# Side-chain edits in a nanobody designed against Saprospirales phosphoribosylpyrophosphate synthetase

A lysine on a β-strand marks the site on phosphoribosylpyrophosphate synthetase from Saprospirales, offering a binder both a positive charge and a nonpolar stem. All structures and binding effects described here are computed, and none has been measured.

Target sequence: MKLSKYRTMVDALNKLSQKGYKNGFKLRDKFLESLGSGKKYRPEDLCIVEYHRFEGETNPSDMSVVFALRSKNGEKGTVVSSYGTYANMSLISFLDKVKIQDRTAVAGK

Starting nanobody (VHH): QVQLQESGGGLVQPGGSLRLSCAASGSSFRIETAGWYRQAPGKQREQVATIDSKGKTTYADSVKGRFTISRDNAKNTVYLQMNSLKPEDTAVYYCNALTRDSDGFYLLSWGQGTQVTVSS

A model of the two together, with the target as the first chain:
């Protein structure tokens, strides 16, 4: 399991914002909604460009993952998924369906 | 959504002081971590100071001993006290805050920025 190279979740979110991942996403029903644009996406409309894991402060099994997402229409944003005690199983299930971007394909573009 | 509003910027002489405020507003949220960042013309945005939910702070080396970050949770406001200001501190200062809403979702929000000018 790969731990994040960033010291904190905020460090990761700040760096992702500098890369254009400025908007937060929130699960709403079966769609992931951009809080910036108001657009709603199904899992097939998105890809995971990168992700970063952080352990919980009090209980290490209460980890969180920051996901950097890109939509088919080019919107970039982030969503945070919590695991363990505070898990949102609907969000986890949604993200399990989202493709992870192939780093080799990105480099060839 | 959480909105952040900076205030307290302005023009000040070297050696002077300013106090920046960052007021957070919105429905049903809690500030986890907040920070102050600055960007001078032609430079990358840099972290100035951060404060977490337990009150633990960090500072950039260039501001240690001169700047103090604090927070007032009852007012959902974060402050940056800037003392012994130097021309090199001239920049647009931005606050950000990692908030947690009533559904437990994290959201990072940024303010619009406030100009600080230290004239020599």
């Amino acid at each position: 399991m790969k731990l994040s190279k960033y010291r904190t979740m905020v460090d990761a979110l700040n760096k992702l914002s500098q890369k254009g991942y400025k908007n937060g996403f929130k699960l709403r029903d079966k769609f992931l909604e951009s809080l910036g644009s108001g657009k709603k996406y199904r899992p097939e409309d998105l890809c995971i460009v990168e992700y970063h894991r952080f352990e919980g402060e009090t209980n290490p099994s209460d980890m969180s993952v920051v996901f950097a997402l890109r939509s088919k229409n080019g919107e970039k944003g982030t969503v945070v998924s919590s695991y363990g005690t505070y898990a949102n199983m609907s969000l986890i299930s949604f993200l399990d369906k989202v493709k992870i971007q192939d780093r080799t394909a990105v480099a060839g573009k | 959504q959480v909105q952040l509003q900076e205030s307290g910027g302005g023009l000040v002489q070297p050696g002077g002081s300013l106090r920046l405020s960052c007021a957070a507003s919105g429905s049903s949220f809690r500030i986890e971590t907040a920070g102050w960042y600055r960007q001078a013309p032609g430079k990358q945005r840099e972290q100035v100071a951060t404060i977490d939910s337990k009150g633990k702070t960090t500072y950039a080396d260039s501001v240690k001993g001169r700047f103090t970050i604090s927070r007032d949770n009852a007012k959902n406001t974060v402050y940056l006290q800037m003392n012994s200001l130097k021309p090199e501190d001239t920049a647009v200062y931005y606050c950000n805050a990692l908030t947690r809403d009533s559904d437990g979702f994290y959201l990072l929000s940024w303010g619009q920025g406030t100009q600080v000018t230290v004239s020599s």

Numbering is sequential along each chain and follows no antibody scheme. Each mutant is compared with the parent, the best design at that point.

## Y106H

If Y106H is made, the binder is predicted to bind worse. The parent's Y106, in CDR3, lies against target M9 and V80, whereas the mutant has no reliable pose. Histidine, smaller and more polar, may cover these nonpolar residues poorly.

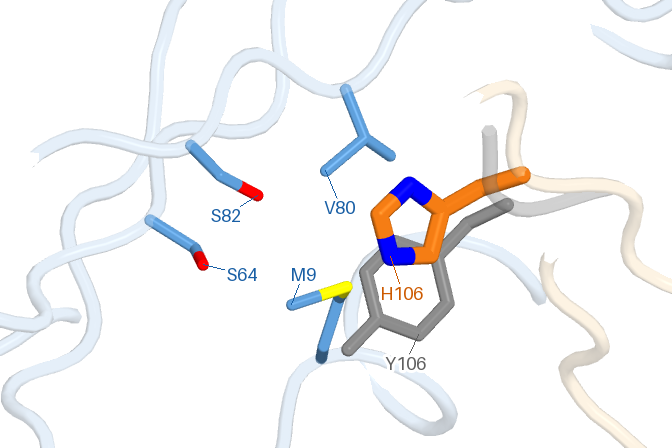
Y106H near target M9, S64, V80 and S82, with the old side chain gray, the new one orange and target residues blue. These views use one predicted model apiece and draw its polar contacts as dashes; the text goes by what most predictions agree on, which may be fewer bonds.

## N96E/D103S

The computed annotation for N96E/D103S is affinity-reducing. In the parent's CDR3, N96 hydrogen-bonds to target N14 and D103 forms a salt bridge with target K26. The mutant cannot be placed confidently; either the added charge at 96 or the lost charge at 103 could be responsible.

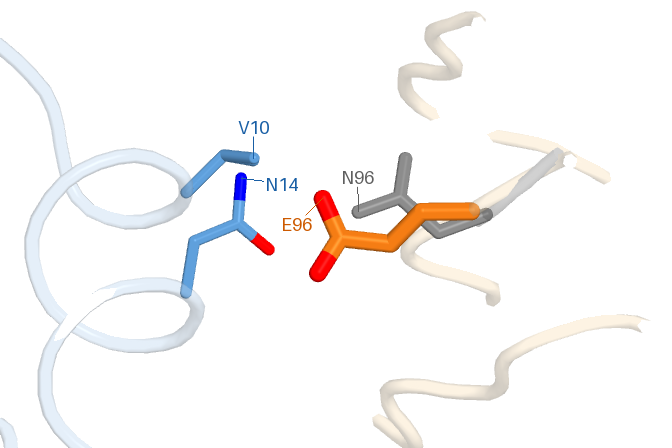
N96E laid onto the parent's pose, with target V10 and N14.

## Y106P

In the model, the Y106P mutant looks like a step backward. The ring that meets target M9 and V80 is gone, and no dependable pose emerges. Proline also restricts the backbone, which may distort CDR3.

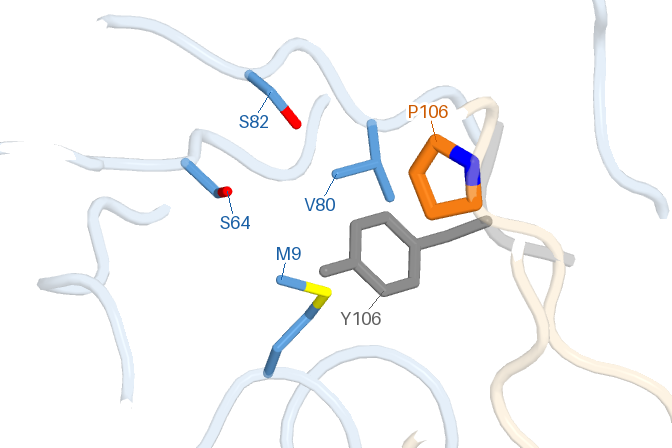
Y106P with target M9, S64, V80 and S82.

## D101Y/L107G

With D101Y/L107G present, the binder's hold is expected to loosen. These CDR3 edits remove a carboxylate paired with target K26 and a leucine resting on target L35. The mutant's placement is uncertain, and the two effects cannot be separated.

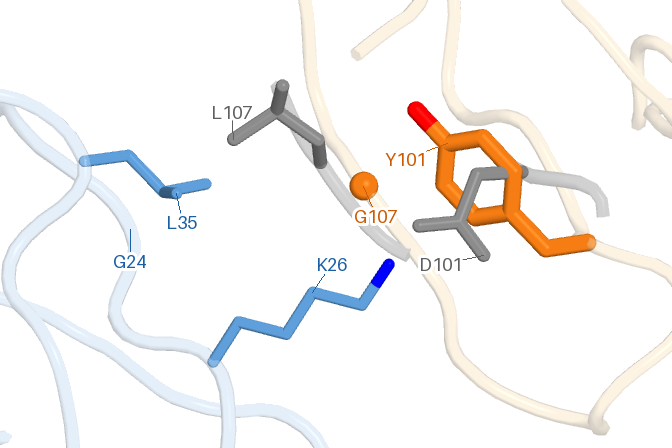
D101Y/L107G with target G24, K26 and L35.

## T33E

If T33E is made, the binder is predicted to bind far better. In CDR1, T33 simply rests on target V10, whereas E33 lies along target T8 and M9 and hydrogen-bonds to the backbone of M9 and V10. These residues begin a helix, where free amide groups typically welcome a carboxylate, so the glutamate probably acts as a cap.

Elsewhere, binder Q47 gains a hydrogen bond to target D11, binder T58 meets target R7, and binder L98 trades target V10 for L13. Binder Y37 loses its hydrogen bond to target N14, and binder Y106 leaves target M9. This mutant becomes the parent.

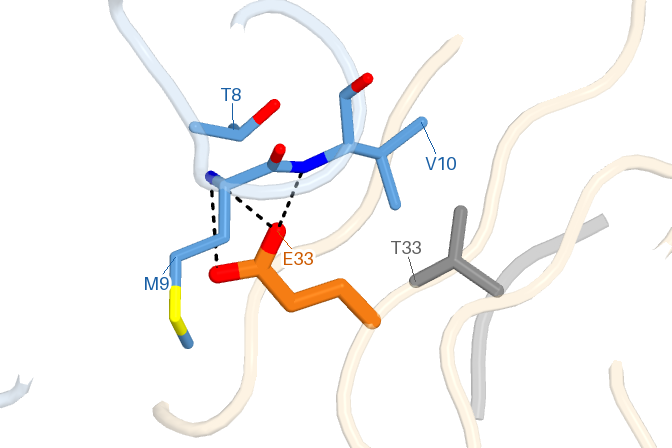
T33E with target T8, M9 and V10.

## F105I/Y106K

F105I/Y106K is annotated as strongly affinity-reducing in the prediction. In CDR3, position 105 keeps target K26 but exchanges L35 for N88. Position 106 stays on target V80, but the parent's hydrogen bond to target S82 gives way to one with S64. Binder L98 also loses target L13, while binder L107 gains L35. Removing both aromatic rings may impair packing, though neither edit is isolated.

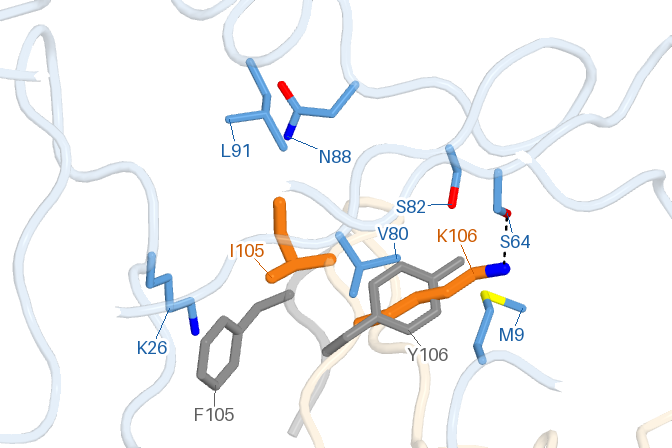
F105I/Y106K with target M9, K26, S64, V80, S82, N88 and L91.

## E33S

As modelled, the E33S mutant looks like a large step backward. Serine only grazes target V10, and the backbone hydrogen bonds disappear, along with the contacts from binder Q47 and T58 to target D11 and R7. A short, neutral side chain apparently cannot cap the helix from here.

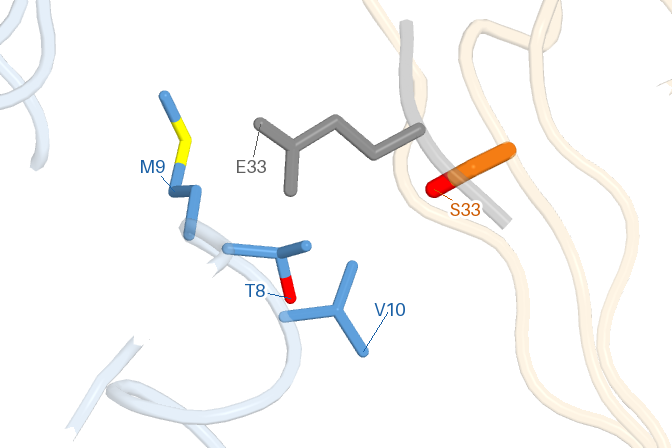
E33S with target T8, M9 and V10.

## Y106F

Provided Y106F is present, the binder's hold is predicted to loosen. Phenylalanine still sits against target V80 but cannot hydrogen-bond to target S82. Because only the hydroxyl is removed, that bond probably contributes alongside the ring.

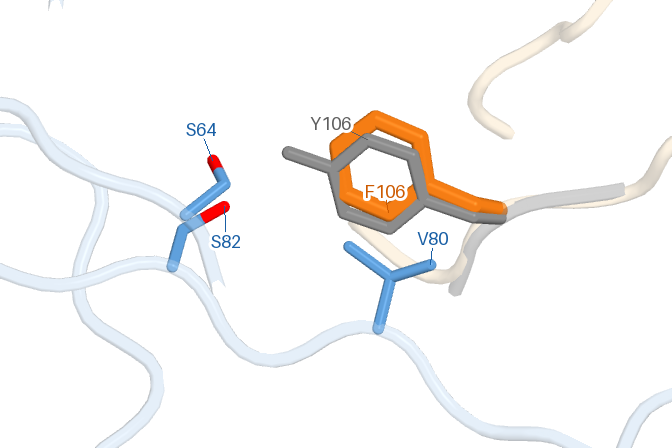
Y106F with target S64, V80 and S82.

## L108Y

If L108Y is made, the binder is expected to bind far worse. L108, in CDR3, nestles against target V10 and L13. Tyrosine keeps L13 and hydrogen-bonds to the target N14 backbone, but leaves V10. Binder Q47 and N96 lose their hydrogen bonds to target D11 and N14, and binder D52 approaches the like-charged target E57. The larger ring seems to disturb its surroundings, despite new packing by binder Y37 and T50.

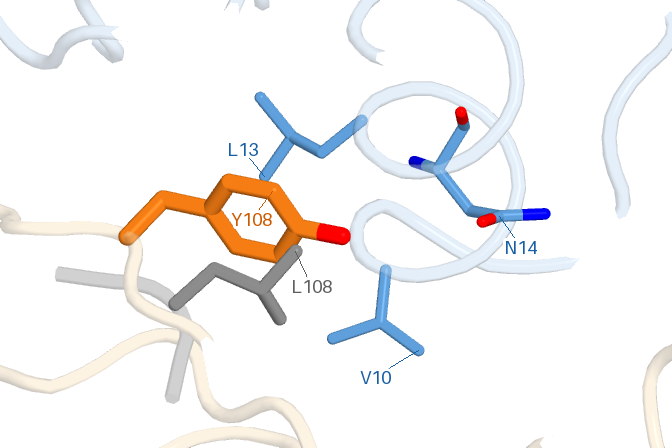
L108Y with target V10, L13 and N14.

## L108A

The computed annotation for L108A is roughly affinity-neutral, and the parent is retained. Alanine touches target L13 but not V10, and the pose shifts. Binder E33 loses part of its grip on the helix and binder Q47 releases target D11, while framework Y37 gains hydrogen bonds to target D11 and the V10 backbone. These changes may offset one another.

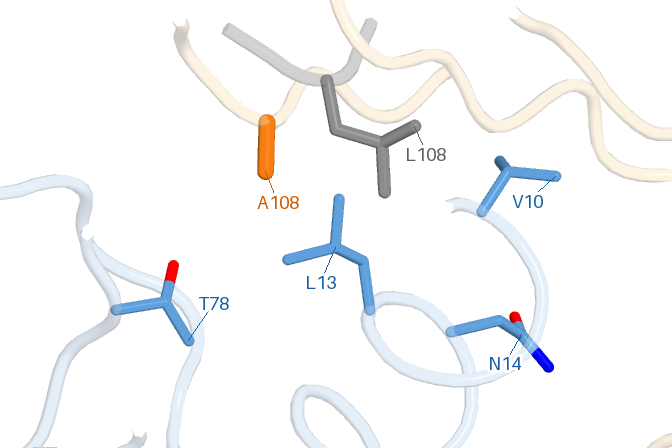
L108A with target V10, L13, N14 and T78.

## Y106F/L108Y

The Y106F/L108Y mutant looks like a step backward in the prediction. Binder F106 lacks the hydrogen bond to target S82, and Y108 again trades target V10 for the N14 backbone. Binder N96 loses its bond to N14, and binder D52 nears target E57. The bond from binder Q47 to target D11 survives, perhaps explaining why the penalty is milder than for L108Y alone.

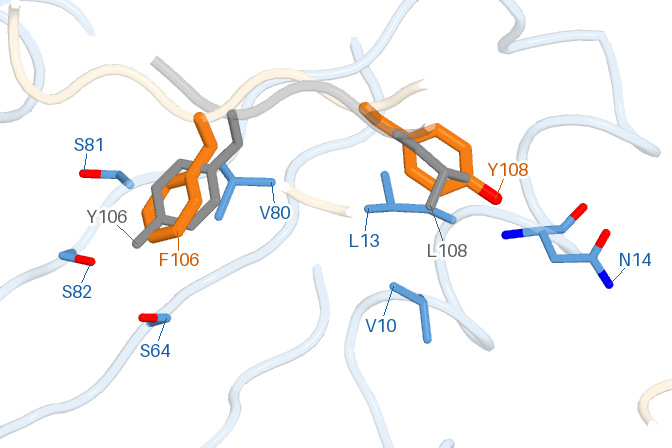
Y106F/L108Y with target V10, L13, N14, S64, V80, S81 and S82.

## G104R/F105M

With G104R/F105M present, the binder's hold is predicted to tighten. G104, in CDR3, has no persistent target contact, whereas arginine lies against target Y86 and hydrogen-bonds to the backbone of T85 and A87. Its guanidinium group is well suited to exposed loop carbonyls. Flexible M105 keeps target K26 and exchanges L35 for L27 and L91, and binder Y106 adds packing against target S82. Either edit or both may supply the gain, and the pair is carried forward in the new parent.

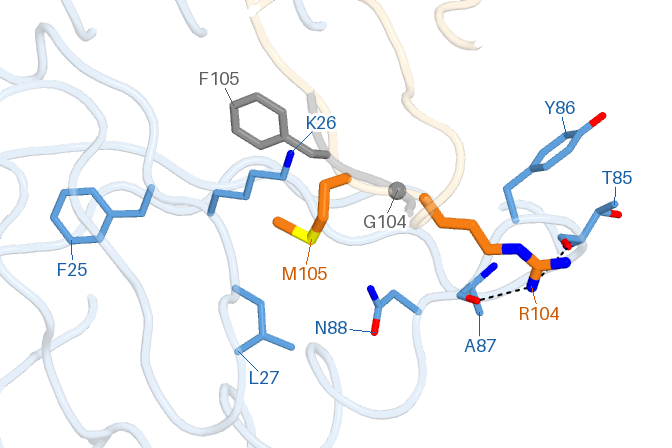
G104R/F105M with target F25, K26, L27, T85, Y86, A87 and N88.

## E33T

If E33T is made, the binder is predicted to bind far worse. Restoring threonine removes the carboxylate that engages the backbone of target M9 and V10, and no trustworthy pose remains. The revised CDR3 apparently cannot substitute for the cap.

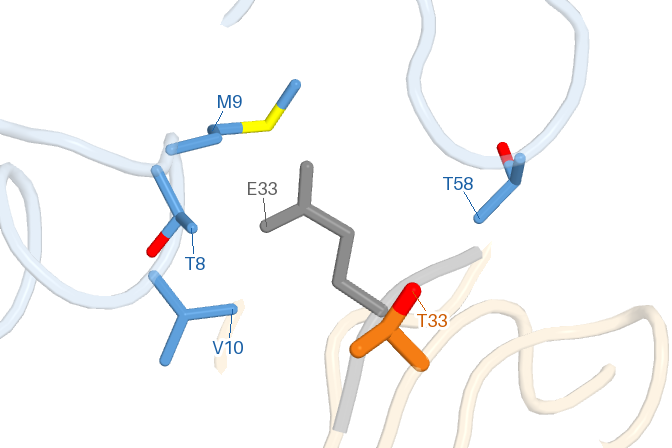
E33T with target T8, M9, V10 and T58.

## L108D

The modelled annotation for L108D is strongly affinity-reducing. Aspartate puts a charge where leucine meets the nonpolar target V10 and L13. Burying it would probably be costly, although the pose is too uncertain to show this.

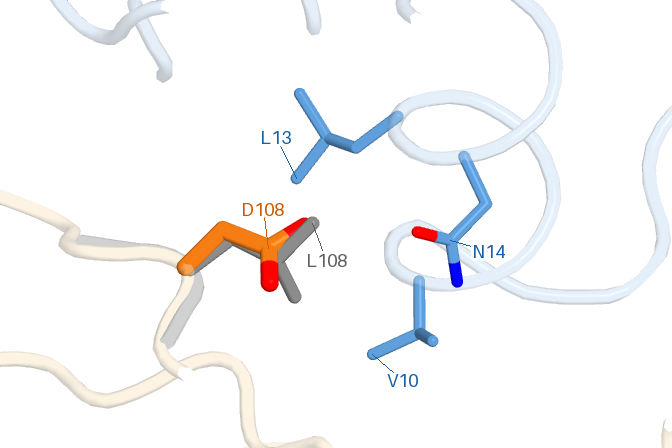
L108D laid onto the parent's pose, with target V10, L13 and N14.

## K54R/R104G

By computation, the K54R/R104G mutant looks like a major step backward. In CDR2, K54 lies against target E57, but R54 finds no lasting partner. Binder G104 merely brushes target Y86 and N88, forfeiting the backbone bonds to T85 and A87. This fits a useful role for R104, but K54R may share the blame.

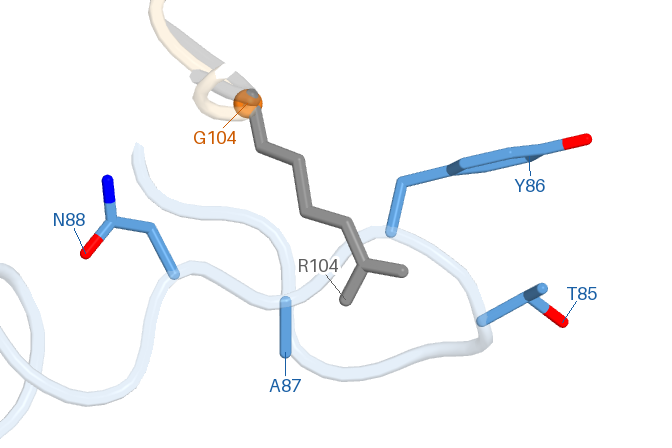
R104G with target T85, Y86, A87 and N88.

## Y106I

Provided Y106I is present, the binder's hold is expected to loosen greatly. Isoleucine keeps target V80 but neither touches nor hydrogen-bonds to S82. Binder R100 bonds to S82 instead and binder E33 adds packing on target V10, but binder Q47 and T58 lose target D11 and R7. A branched aliphatic side chain seems unable to replace tyrosine's reach and hydroxyl.

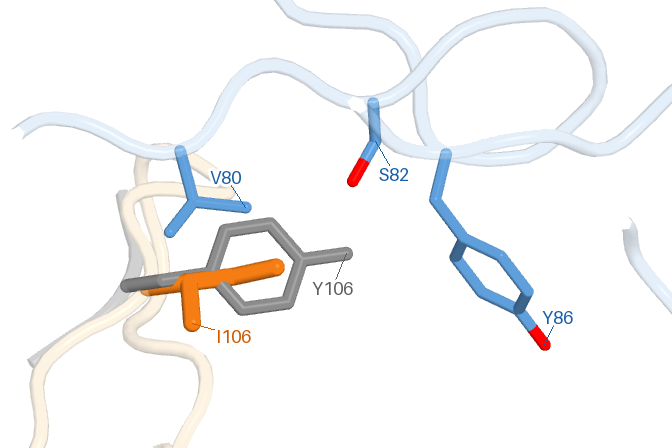
Y106I with target V80, S82 and Y86.

## T33E/G104R/F105M and the preferences of the site

The best design carries T33E/G104R/F105M. Its modelled interface is confident, and it is predicted to bind far better than the starting nanobody.

Final sequence: QVQLQESGGGLVQPGGSLRLSCAASGSSFRIEEAGWYRQAPGKQREQVATIDSKGKTTYADSVKGRFTISRDNAKNTVYLQMNSLKPEDTAVYYCNALTRDSDRMYLLSWGQGTQVTVSS

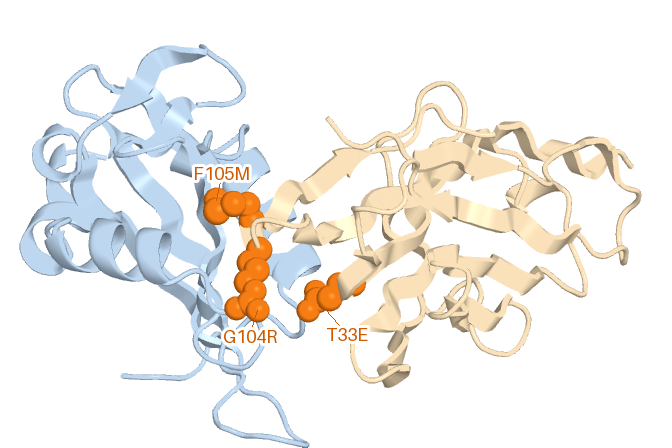
The final complex, with the target pale blue, the binder pale orange and the side chains changed by T33E/G104R/F105M as orange spheres.

The predictions most clearly favor glutamate at binder position 33, facing the helix backbone at target M9 and V10, and tyrosine at 106, spanning target V80 and S82. They favor arginine at 104 and methionine at 105 as a pair, the first along the target's T85–A87 loop and the second against K26, L27 and L91. Position 108 suits a nonpolar side chain of modest size, with leucine and alanine faring about equally.

The predictions disfavor short neutral residues at 33, every tested replacement of Y106, and tyrosine or aspartate at 108. Binder K54, N96, D101, D103 and L107 are altered only in unfavorable double mutants, so their individual roles remain unresolved. The cautious choice is to keep them, including the salt bridge from D101 to target K26.